User: The target is the prephenate dehydratase domain of Mycobacterium sp. prephenate dehydratase.

Target: RIAYLGPQGTFTESALLQMISGAMVPGGDADDTAVTPVPTDSTPAGLEAVRSGAADYACVPIENSIEGSVLPTLDSLAVGAPLQIFAELTLAVSFSIVVRPDHDGDVGTVAAFPVAAAQVRRWLAEHLPAAQLVPAHSNAAAAADVAGGRADAGISTALAAERYGLRSLAAGVVDEPNARTRFVLVGR

Starting nanobody, numbered sequentially: QLQLVESGGGLVQAGGSLRLSCTASGRNYSMGWFRQGPGKEREFVALIMSYDGSTYYADSVKGRFTISRDNAKNTLYLQMNSLKSEDTAVYYCAALPYDADTKTDYTYWGKGTRVTVSS

Here is the predicted structure of the unmutated complex.
């Protein structure tokens, strides 16, 4: 059992899935039949699940190239029972601008988590200057809103686009193209 | 450890103005304001990005509220003008990492400061 910050379709889940497929999880193999991803509501909850034994490992971000250390992760690692890092992986931070596959016509609304919308500001100003931003509570929820018809387009992850069967108007979109996040697999 | 302390809340008449402040220790995170009205979920108000200073606002406050940051003082501000009764809420300062996926992800929150707008 591996805890990660949910919901499904997030950067953290993408990192976990890549760790699994790369055989980076101790005691597992590449077909991942022994690995059960478990979404949690926060990074501290994920680390507590490892300490309590409810999960064997947690996948959490530890550093990003823009801001350095991820303080909630470091603070959570510093308190309580000691934990160890078993693996690490770095992902590029970028977004997909997604629509339903059958979407035809103009984009009047864009669902987005505000932090994501801020990171693709230049693309939106150039390509969708008249569209209204509809706040979503996560990057994955933005994709769900598009799939459910609550918005014409969304700013989300490639993983979430695949899960909801969405079509990309643009992929790899980000105002700061060198942004990276380092994730670690943590266990007892 | 990053700590966030809000101040500046209070009682104000509709149409009035109020300026909220938030002091933060030592990190250059993107910063934002959220609010929670009675019986409602915490909602986004405004965001200022750390790397270029760009700002974003919820539609309900656009044109009335201004977010700003004094990096030398490690202080975030929210200037609230033309206040309405619907703006009544507890206002929370937040430090949001660049790579946050959700509003609860990696976020440090302040304790909140209450704003009450009387008619």
């Amino acid at each position: 059992r591996i805890a990660y910050l949910g919901p499904q379709g997030t950067f953290t889940e993408s990192a976990l899935l890549q760790m699994i497929s790369g055989a980076m999880v101790p005691g597992g193999d590449a077909d991942d039949t022994a690995v059960t991803p478990v979404p949690t509501d926060s990074t501290p909850a994920g680390l507590e699940a490892v300490r309590s034994g409810a999960a064997d490992y947690a996948c959490v971000p530890i550093e990003n190239s823009i801001e350095g250390s991820v303080l909630p992760t470091l603070d959570s690692l510093a308190v309580g029972a000691p934990l160890q890092i078993f693996a690490e992986l770095t992902l590029a931070v970028s977004f997909s601008i997604v629509v339903r596959p059958d979407h035809d016509g103009d984009v009047g609304t864009v669902a987005a988590f505000p932090v994501a919308a801020a990171q693709v500001r230049r693309w939106l100003a150039e390509h969708l200057p008249a569209a209204q931003l509809v706040p979503a509570h996560s990057n994955a929820a933005a994709a769900a809103d598009v799939a459910g018809g609550r918005a014409d387009a969304g700013i989300s992850t490639a993983l979430a686009a695949e899960r909801y069967g969405l079509r990309s108007l643009a992929a790899g979109v980000v105002d700061e193209p060198n942004a990276r996040t380092r994730f670690v697999l943590v266990g007892r | 450890q990053l700590q966030l302390v809000e101040s500046g809340g209070g009682l104000v008449q509709a149409g009035g103005s109020l300026r909220l402040s938030c002091t933060a220790s030592g990190r250059n995170y993107s910063m934002g304001w959220f609010r929670q009205g009675p019986g409602k979920e915490r909602e986004f108000v405004a965001l200022i990005m750390s790397y270029d200073g760009s700002t974003y606002y919820a539609d309900s406050v656009k044109g009335r509220f201004t977010i700003s940051r004094d990096n030398a003082k490690n202080t975030l501000y929210l200037q609230m003008n033309s206040l309405k009764s619907e703006d009544t809420a507890v206002y929370y300062c937040a430090a949001l990492p660049y790579d946050a996926d959700t509003k609860t992800d990696y976020t440090y929150w302040g304790k909140g400061t209450r704003v009450t707008v009387s008619s």

Reply: All structures and binding changes here are computed predictions, not measurements.

User: Binder R27, L96 and T102 touch target L71, V115 and S138 respectively, while binder Y108 hydrogen-bonds to target L71 and D75. Characterise the outcome of R27Y+L96Y+T102V+Y108F.

Reply: Impaired binding is predicted, with no reliable pose. Losing the Y108 hydroxyl may matter, but no swap is isolated.

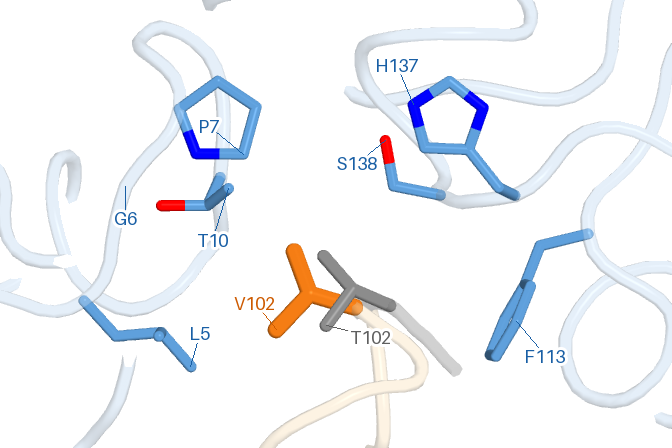
T102V near target P7 and S138, with the old side chain gray, the new orange and the target blue. Each close-up shows one of several predicted models, with close polar atoms joined by dashes; the text goes by what most predictions agree on, which may be fewer bonds.

User: Binder Y56 touches target A118 and hydrogen-bonds to R121; T102 meets target S138. Does Y56V+T102S hold the target more firmly?

Reply: Yes, far more firmly in the prediction, making this the baseline. V56 keeps target A118, and S102 adds target P7. Smaller side chains may seat better, though either swap could be responsible.

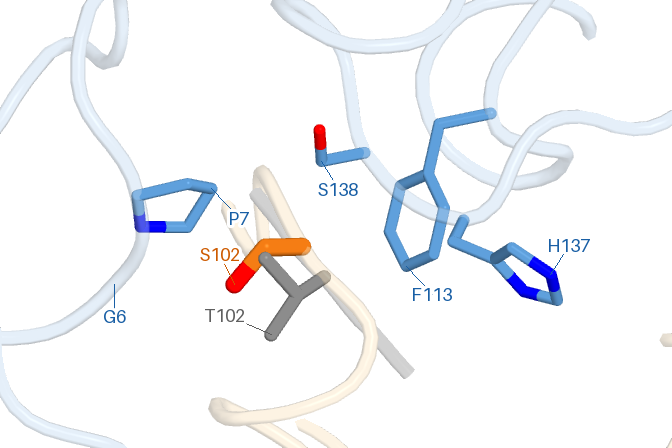
T102S near target P7, H137 and S138.

User: Binder Y29 and Y98 touch target E67, M49 meets target A118, and K103 pairs backbones with target H137. What's the effect of Y29F+M49R+Y98R+K103N?

Reply: Negative, strongly so in the model. No dependable pose emerges; two new arginines may fit poorly where uncharged side chains sat.

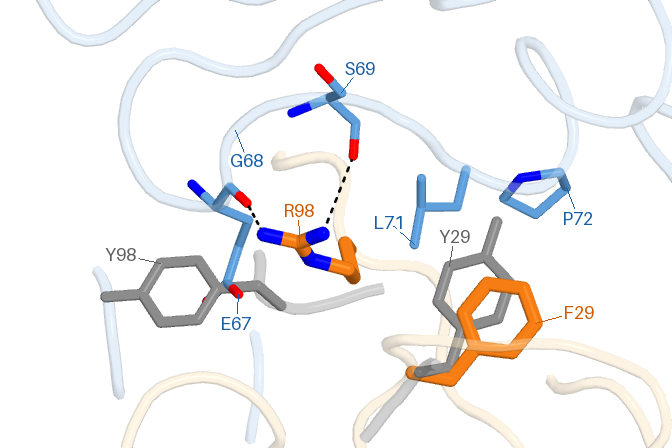
Y98R and Y29F near target E67 and L71, with the old binder overlaid on the new pose.

User: Binder D101 touches target T10, F11 and N139; S102 touches target P7 and S138. If built, would D101E+S102T beat the baseline?

Reply: Probably not; they're predicted to be about even. The longer E101 adds hydrogen bonds to target T12, while T102 loses target P7, possibly offsetting that gain.

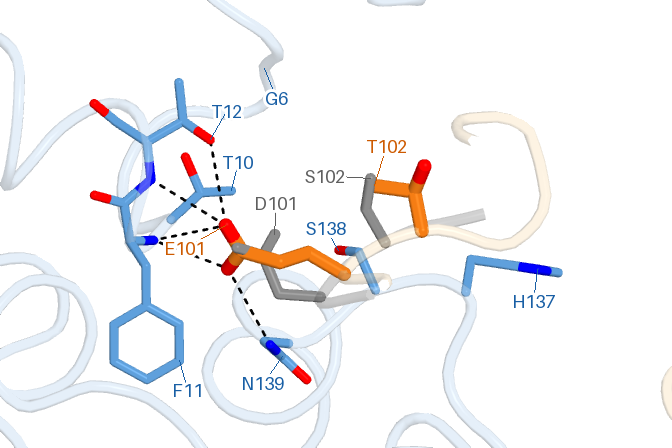
D101E and S102T near target T12, S138 and N139.

User: Binder D99 hydrogen-bonds to target N64 and T181; S102 and K103 contact target S138 and H137. Does D99Y+S102T+K103N leave binding unchanged?

Reply: Yes, essentially unchanged, as modelled. Y99 trades those bonds for packing against target N64 and V70, and N103 adds a bond to target H137. The acid at 99 appears dispensable.

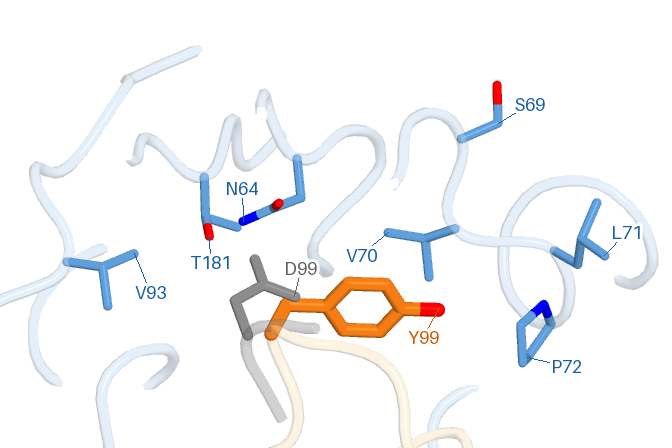
D99Y near target N64, V70 and T181.

User: Binder Y51, D101 and Y106 touch target I66, N139 and F113 respectively. True or false: Y51I+D101H+Y106L would favor binding over the baseline.

Reply: False; it is expected to disfavor binding. I51 keeps target I66 and L106 finds target L5 and P72, but H101 loses hydrogen bonds to target F11 and N139. That backbone-lined site may prefer a carboxylate.

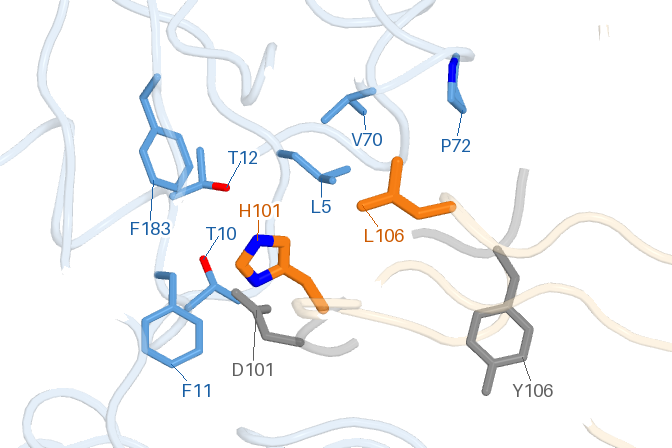
D101H and Y106L near target L5, F11, T12 and P72.

User: Binder V56 rests against target A118, and K103 pairs with the backbone of target H137. Characterise V56Y+K103I.

Reply: Predicted binding is impaired. Y56 moves onto target P114, A117 and L133, and I103 keeps the pairing. Binder F44 and L47 lose contacts, suggesting that tyrosine crowds this patch.

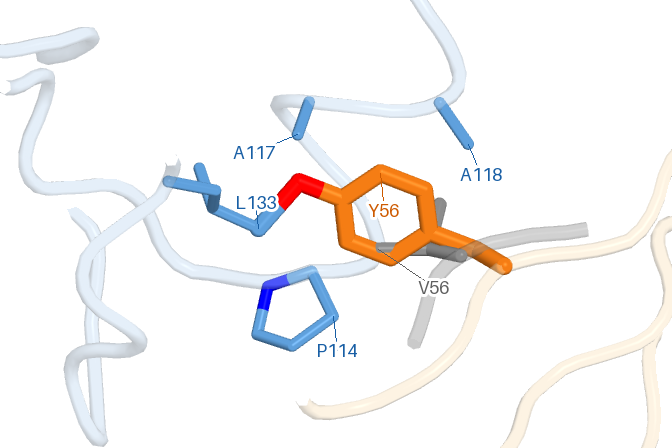
V56Y near target P114, A117 and L133.

User: Binder Y98 lies against target I66, E67 and A179 and hydrogen-bonds to Q119; T107 touches target P72. I'm curious whether Y98W+T107I binds more firmly.

Reply: No, less firmly, by prediction. W98 adds target V93 but loses the Q119 bond, while I107 stays on target P72. These modest changes don't clearly explain the drop.

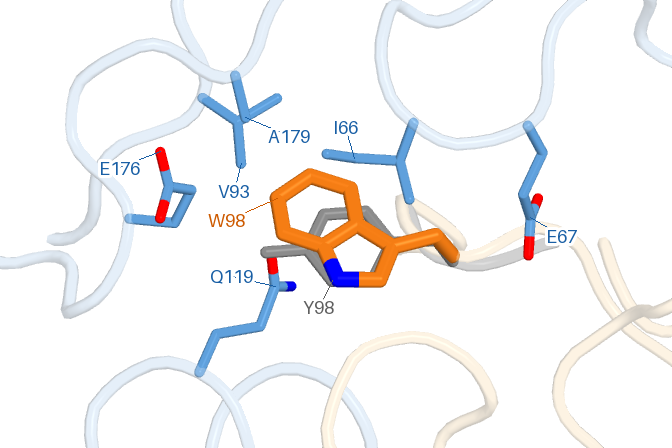
Y98W near target I66, V93 and Q119.

User: Binder Y98 hydrogen-bonds to target Q119, and D101 to target F11. What's the effect of Y98W+D101E?

Reply: Neutral, as computed. W98 again exchanges that bond for contact with target V93. New bonds from E101 to target T12 may compensate.

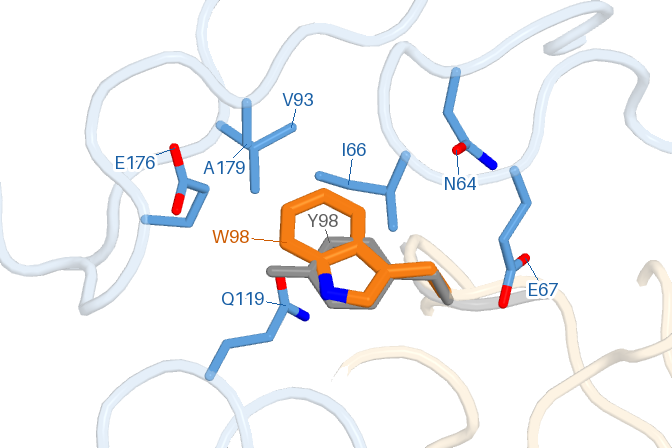
Y98W near target E67, V93 and A179.

User: Binder A100 grazes target F113, V115 and N139, and D105 grazes target L5; S102 and K103 contact target S138 and H137. Would A100D+S102T+K103N+D105I beat the baseline?

Reply: Probably not; it is predicted to fall far short, without a trustworthy pose. S102T and K103N were tolerated earlier, so suspicion falls on D105I or on A100D, which puts charge beside nonpolar residues.

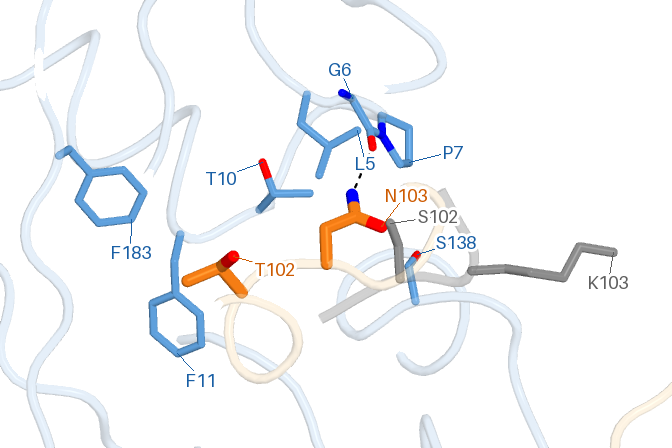
S102T and K103N near target P7 and S138, with the old binder overlaid on the new pose.

User: Binder R27 hydrogen-bonds to the target backbone at E67 and S69; D105 only brushes target L5. Does R27Y+D105F leave binding unchanged?

Reply: Yes, predicted binding is about the same. F105 spreads across target L5 to P7 and T40 to S42, while Y27 has no lasting contact. Gain and loss may cancel.

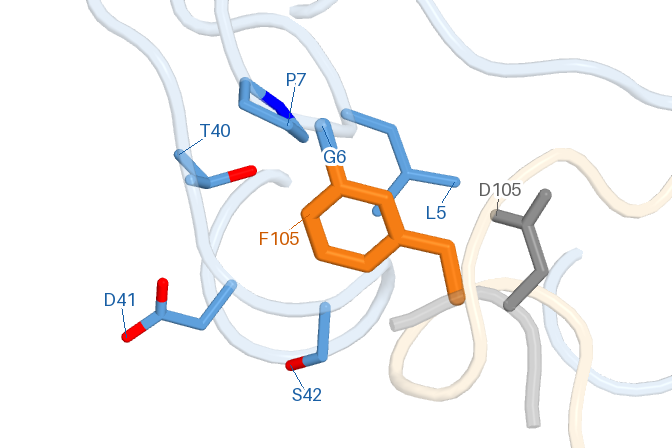
D105F near target L5, P7 and D41.

User: Binder Y98, D99, D101 and K103 hydrogen-bond to target Q119, T181, F11 and H137 respectively. True or false: Y98W+D99L+D101E+K103V would favor binding.

Reply: True, in the prediction, and it becomes the baseline. L99 nestles against target P61, N64 and V70; V103 adds packing against target H137. Since Y98W+D101E was neutral, the two aliphatic swaps probably supply the difference, perhaps in concert with that pair.

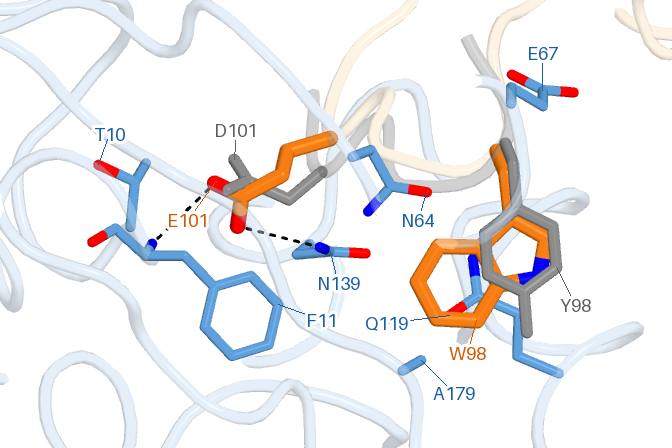
Y98W and D101E near target F11, E67, Q119 and N139.

User: Binder M49 meets target A118, P97 skims target E67 and V115, and W98 reaches target V93 and A179. Characterise M49V+P97H+W98Q.

Reply: Modelled binding is impaired. V49 keeps target A118, and H97 and Q98 add hydrogen bonds, but Q98 loses target V93 and A179. Polar contacts may not replace a broad aromatic surface.

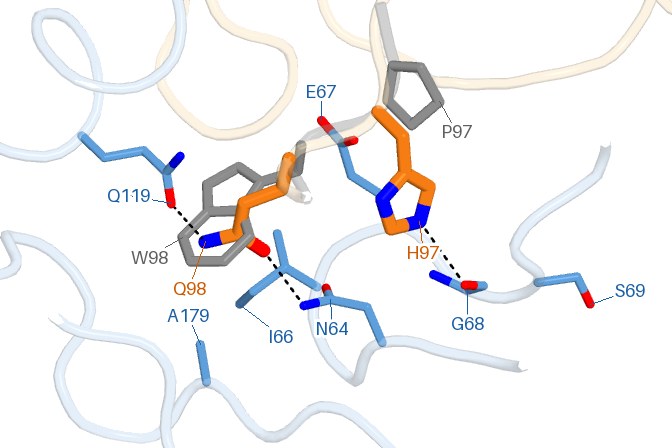
W98Q and P97H near target N64, G68 and Q119.

User: Binder M49 touches target A118, Y106 hydrogen-bonds to target T12, and T107 has no stable partner. Does M49L+Y106F+T107I grip more firmly?

Reply: No, a looser grip is predicted. L49 and F106 keep the old packing, the bond to target T12 disappears, and I107 merely grazes target F113. The responsible swap is unclear.

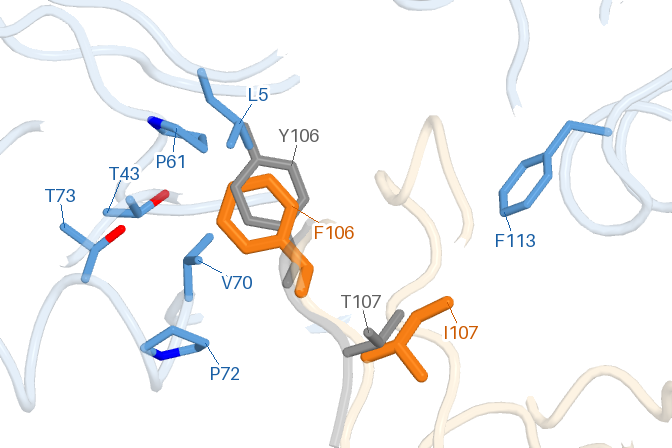
Y106F and T107I near target L5, P72 and F113.

User: Binder S30 skims target E67, while M49 and Y106 contact target A118 and T12. What's the effect of S30T+M49L+Y106F?

Reply: Slightly negative, as computed. T30 hydrogen-bonds to target E67, but binder Y29 loses packing. This step shares M49L+Y106F with the previous one, hinting that the pair is unfavorable.

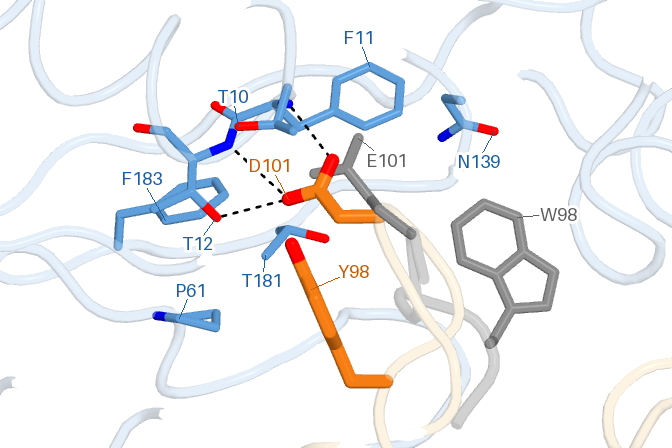
D101 replacing E101, and Y98 replacing W98, near target F11, T12 and P61.



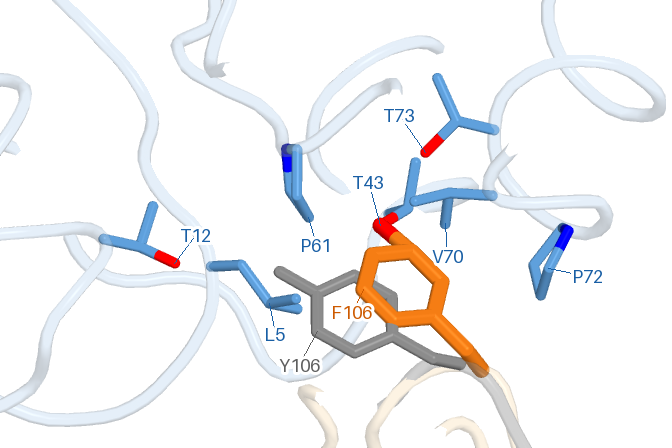
Y106F near target L5, T12 and V70.

User: Against that same baseline, binder V56, W98, A100 and E101 touch target A118, Q119, F113 and N139 respectively. Would V56Y+W98Y+A100D+E101D do better?

Reply: Probably not; predicted binding falls far short. The pose shifts, moving Y98 onto target P61, V70 and T181, and D100 onto target F11 and V93. Charge at 100 may displace the loop, though V56Y is also suspect.

User: Binder L96 touches target V115, Y106 bonds to target T12, and T107 lacks a steady partner. Does L96G+Y106F+T107I leave binding unchanged?

Reply: No, predicted binding rises slightly, giving a new baseline. G96 has no steady contact, F106 moves onto target F113 and V115, and I107 meets target P44 and P72. Y106F+T107I lost alongside M49L, so glycine may make room for this rearrangement.

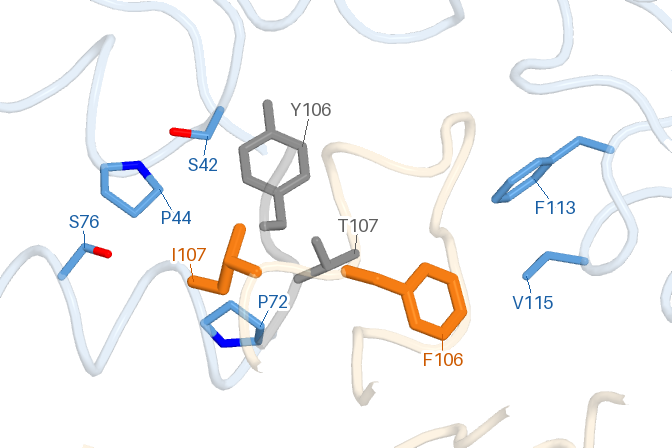
Y106F and T107I near target P44, F113 and V115, with the old binder overlaid on the new pose.

User: Binder R27, W98, S102 and Y108 contact target L71, I66, S138 and D75 respectively. True or false: R27W+W98N+S102L+Y108M would favor binding.

Reply: False; it is predicted to disfavor binding greatly, leaving the pose uncertain. Removing two interface aromatics is a plausible cause.

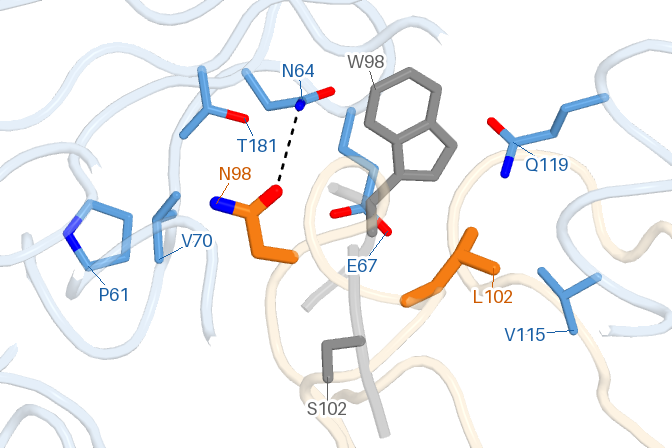
W98N and S102L near target N64, E67 and Q119, with the old binder overlaid on the new pose.

User: Which design comes out best, and what does this target want?

Reply: The best carries Y56V+L96G+Y98W+D99L+D101E+T102S+K103V+Y106F+T107I: QLQLVESGGGLVQAGGSLRLSCTASGRNYSMGWFRQGPGKEREFVALIMSYDGSTVYADSVKGRFTISRDNAKNTLYLQMNSLKSEDTAVYYCAAGPWLAESVTDFIYWGKGTRVTVSS

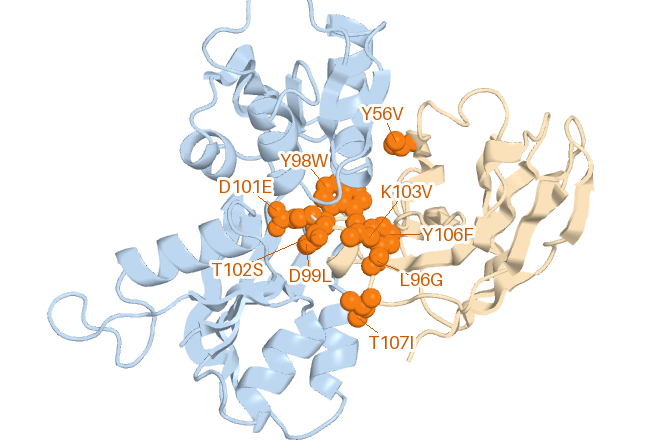
The final complex, with the target pale blue, the binder pale orange and changed side chains as orange spheres.

It is predicted to bind far better than the start, with moderate confidence in its interface. Swaps came in groups, so individual preferences are inferences.

The predictions favor an aromatic at binder 98 against target I66, E67 and Q119, and an acid at 101 bonding to target F11 and N139. They favor small residues at 56 and 102, aliphatic ones at 99 and 103 and, slightly, nonpolar ones at 106 and 107 together with G96. They argue against aspartate at 100, tyrosine at 56, polar nonaromatic residues at 98, and replacing binder M49 or Y108.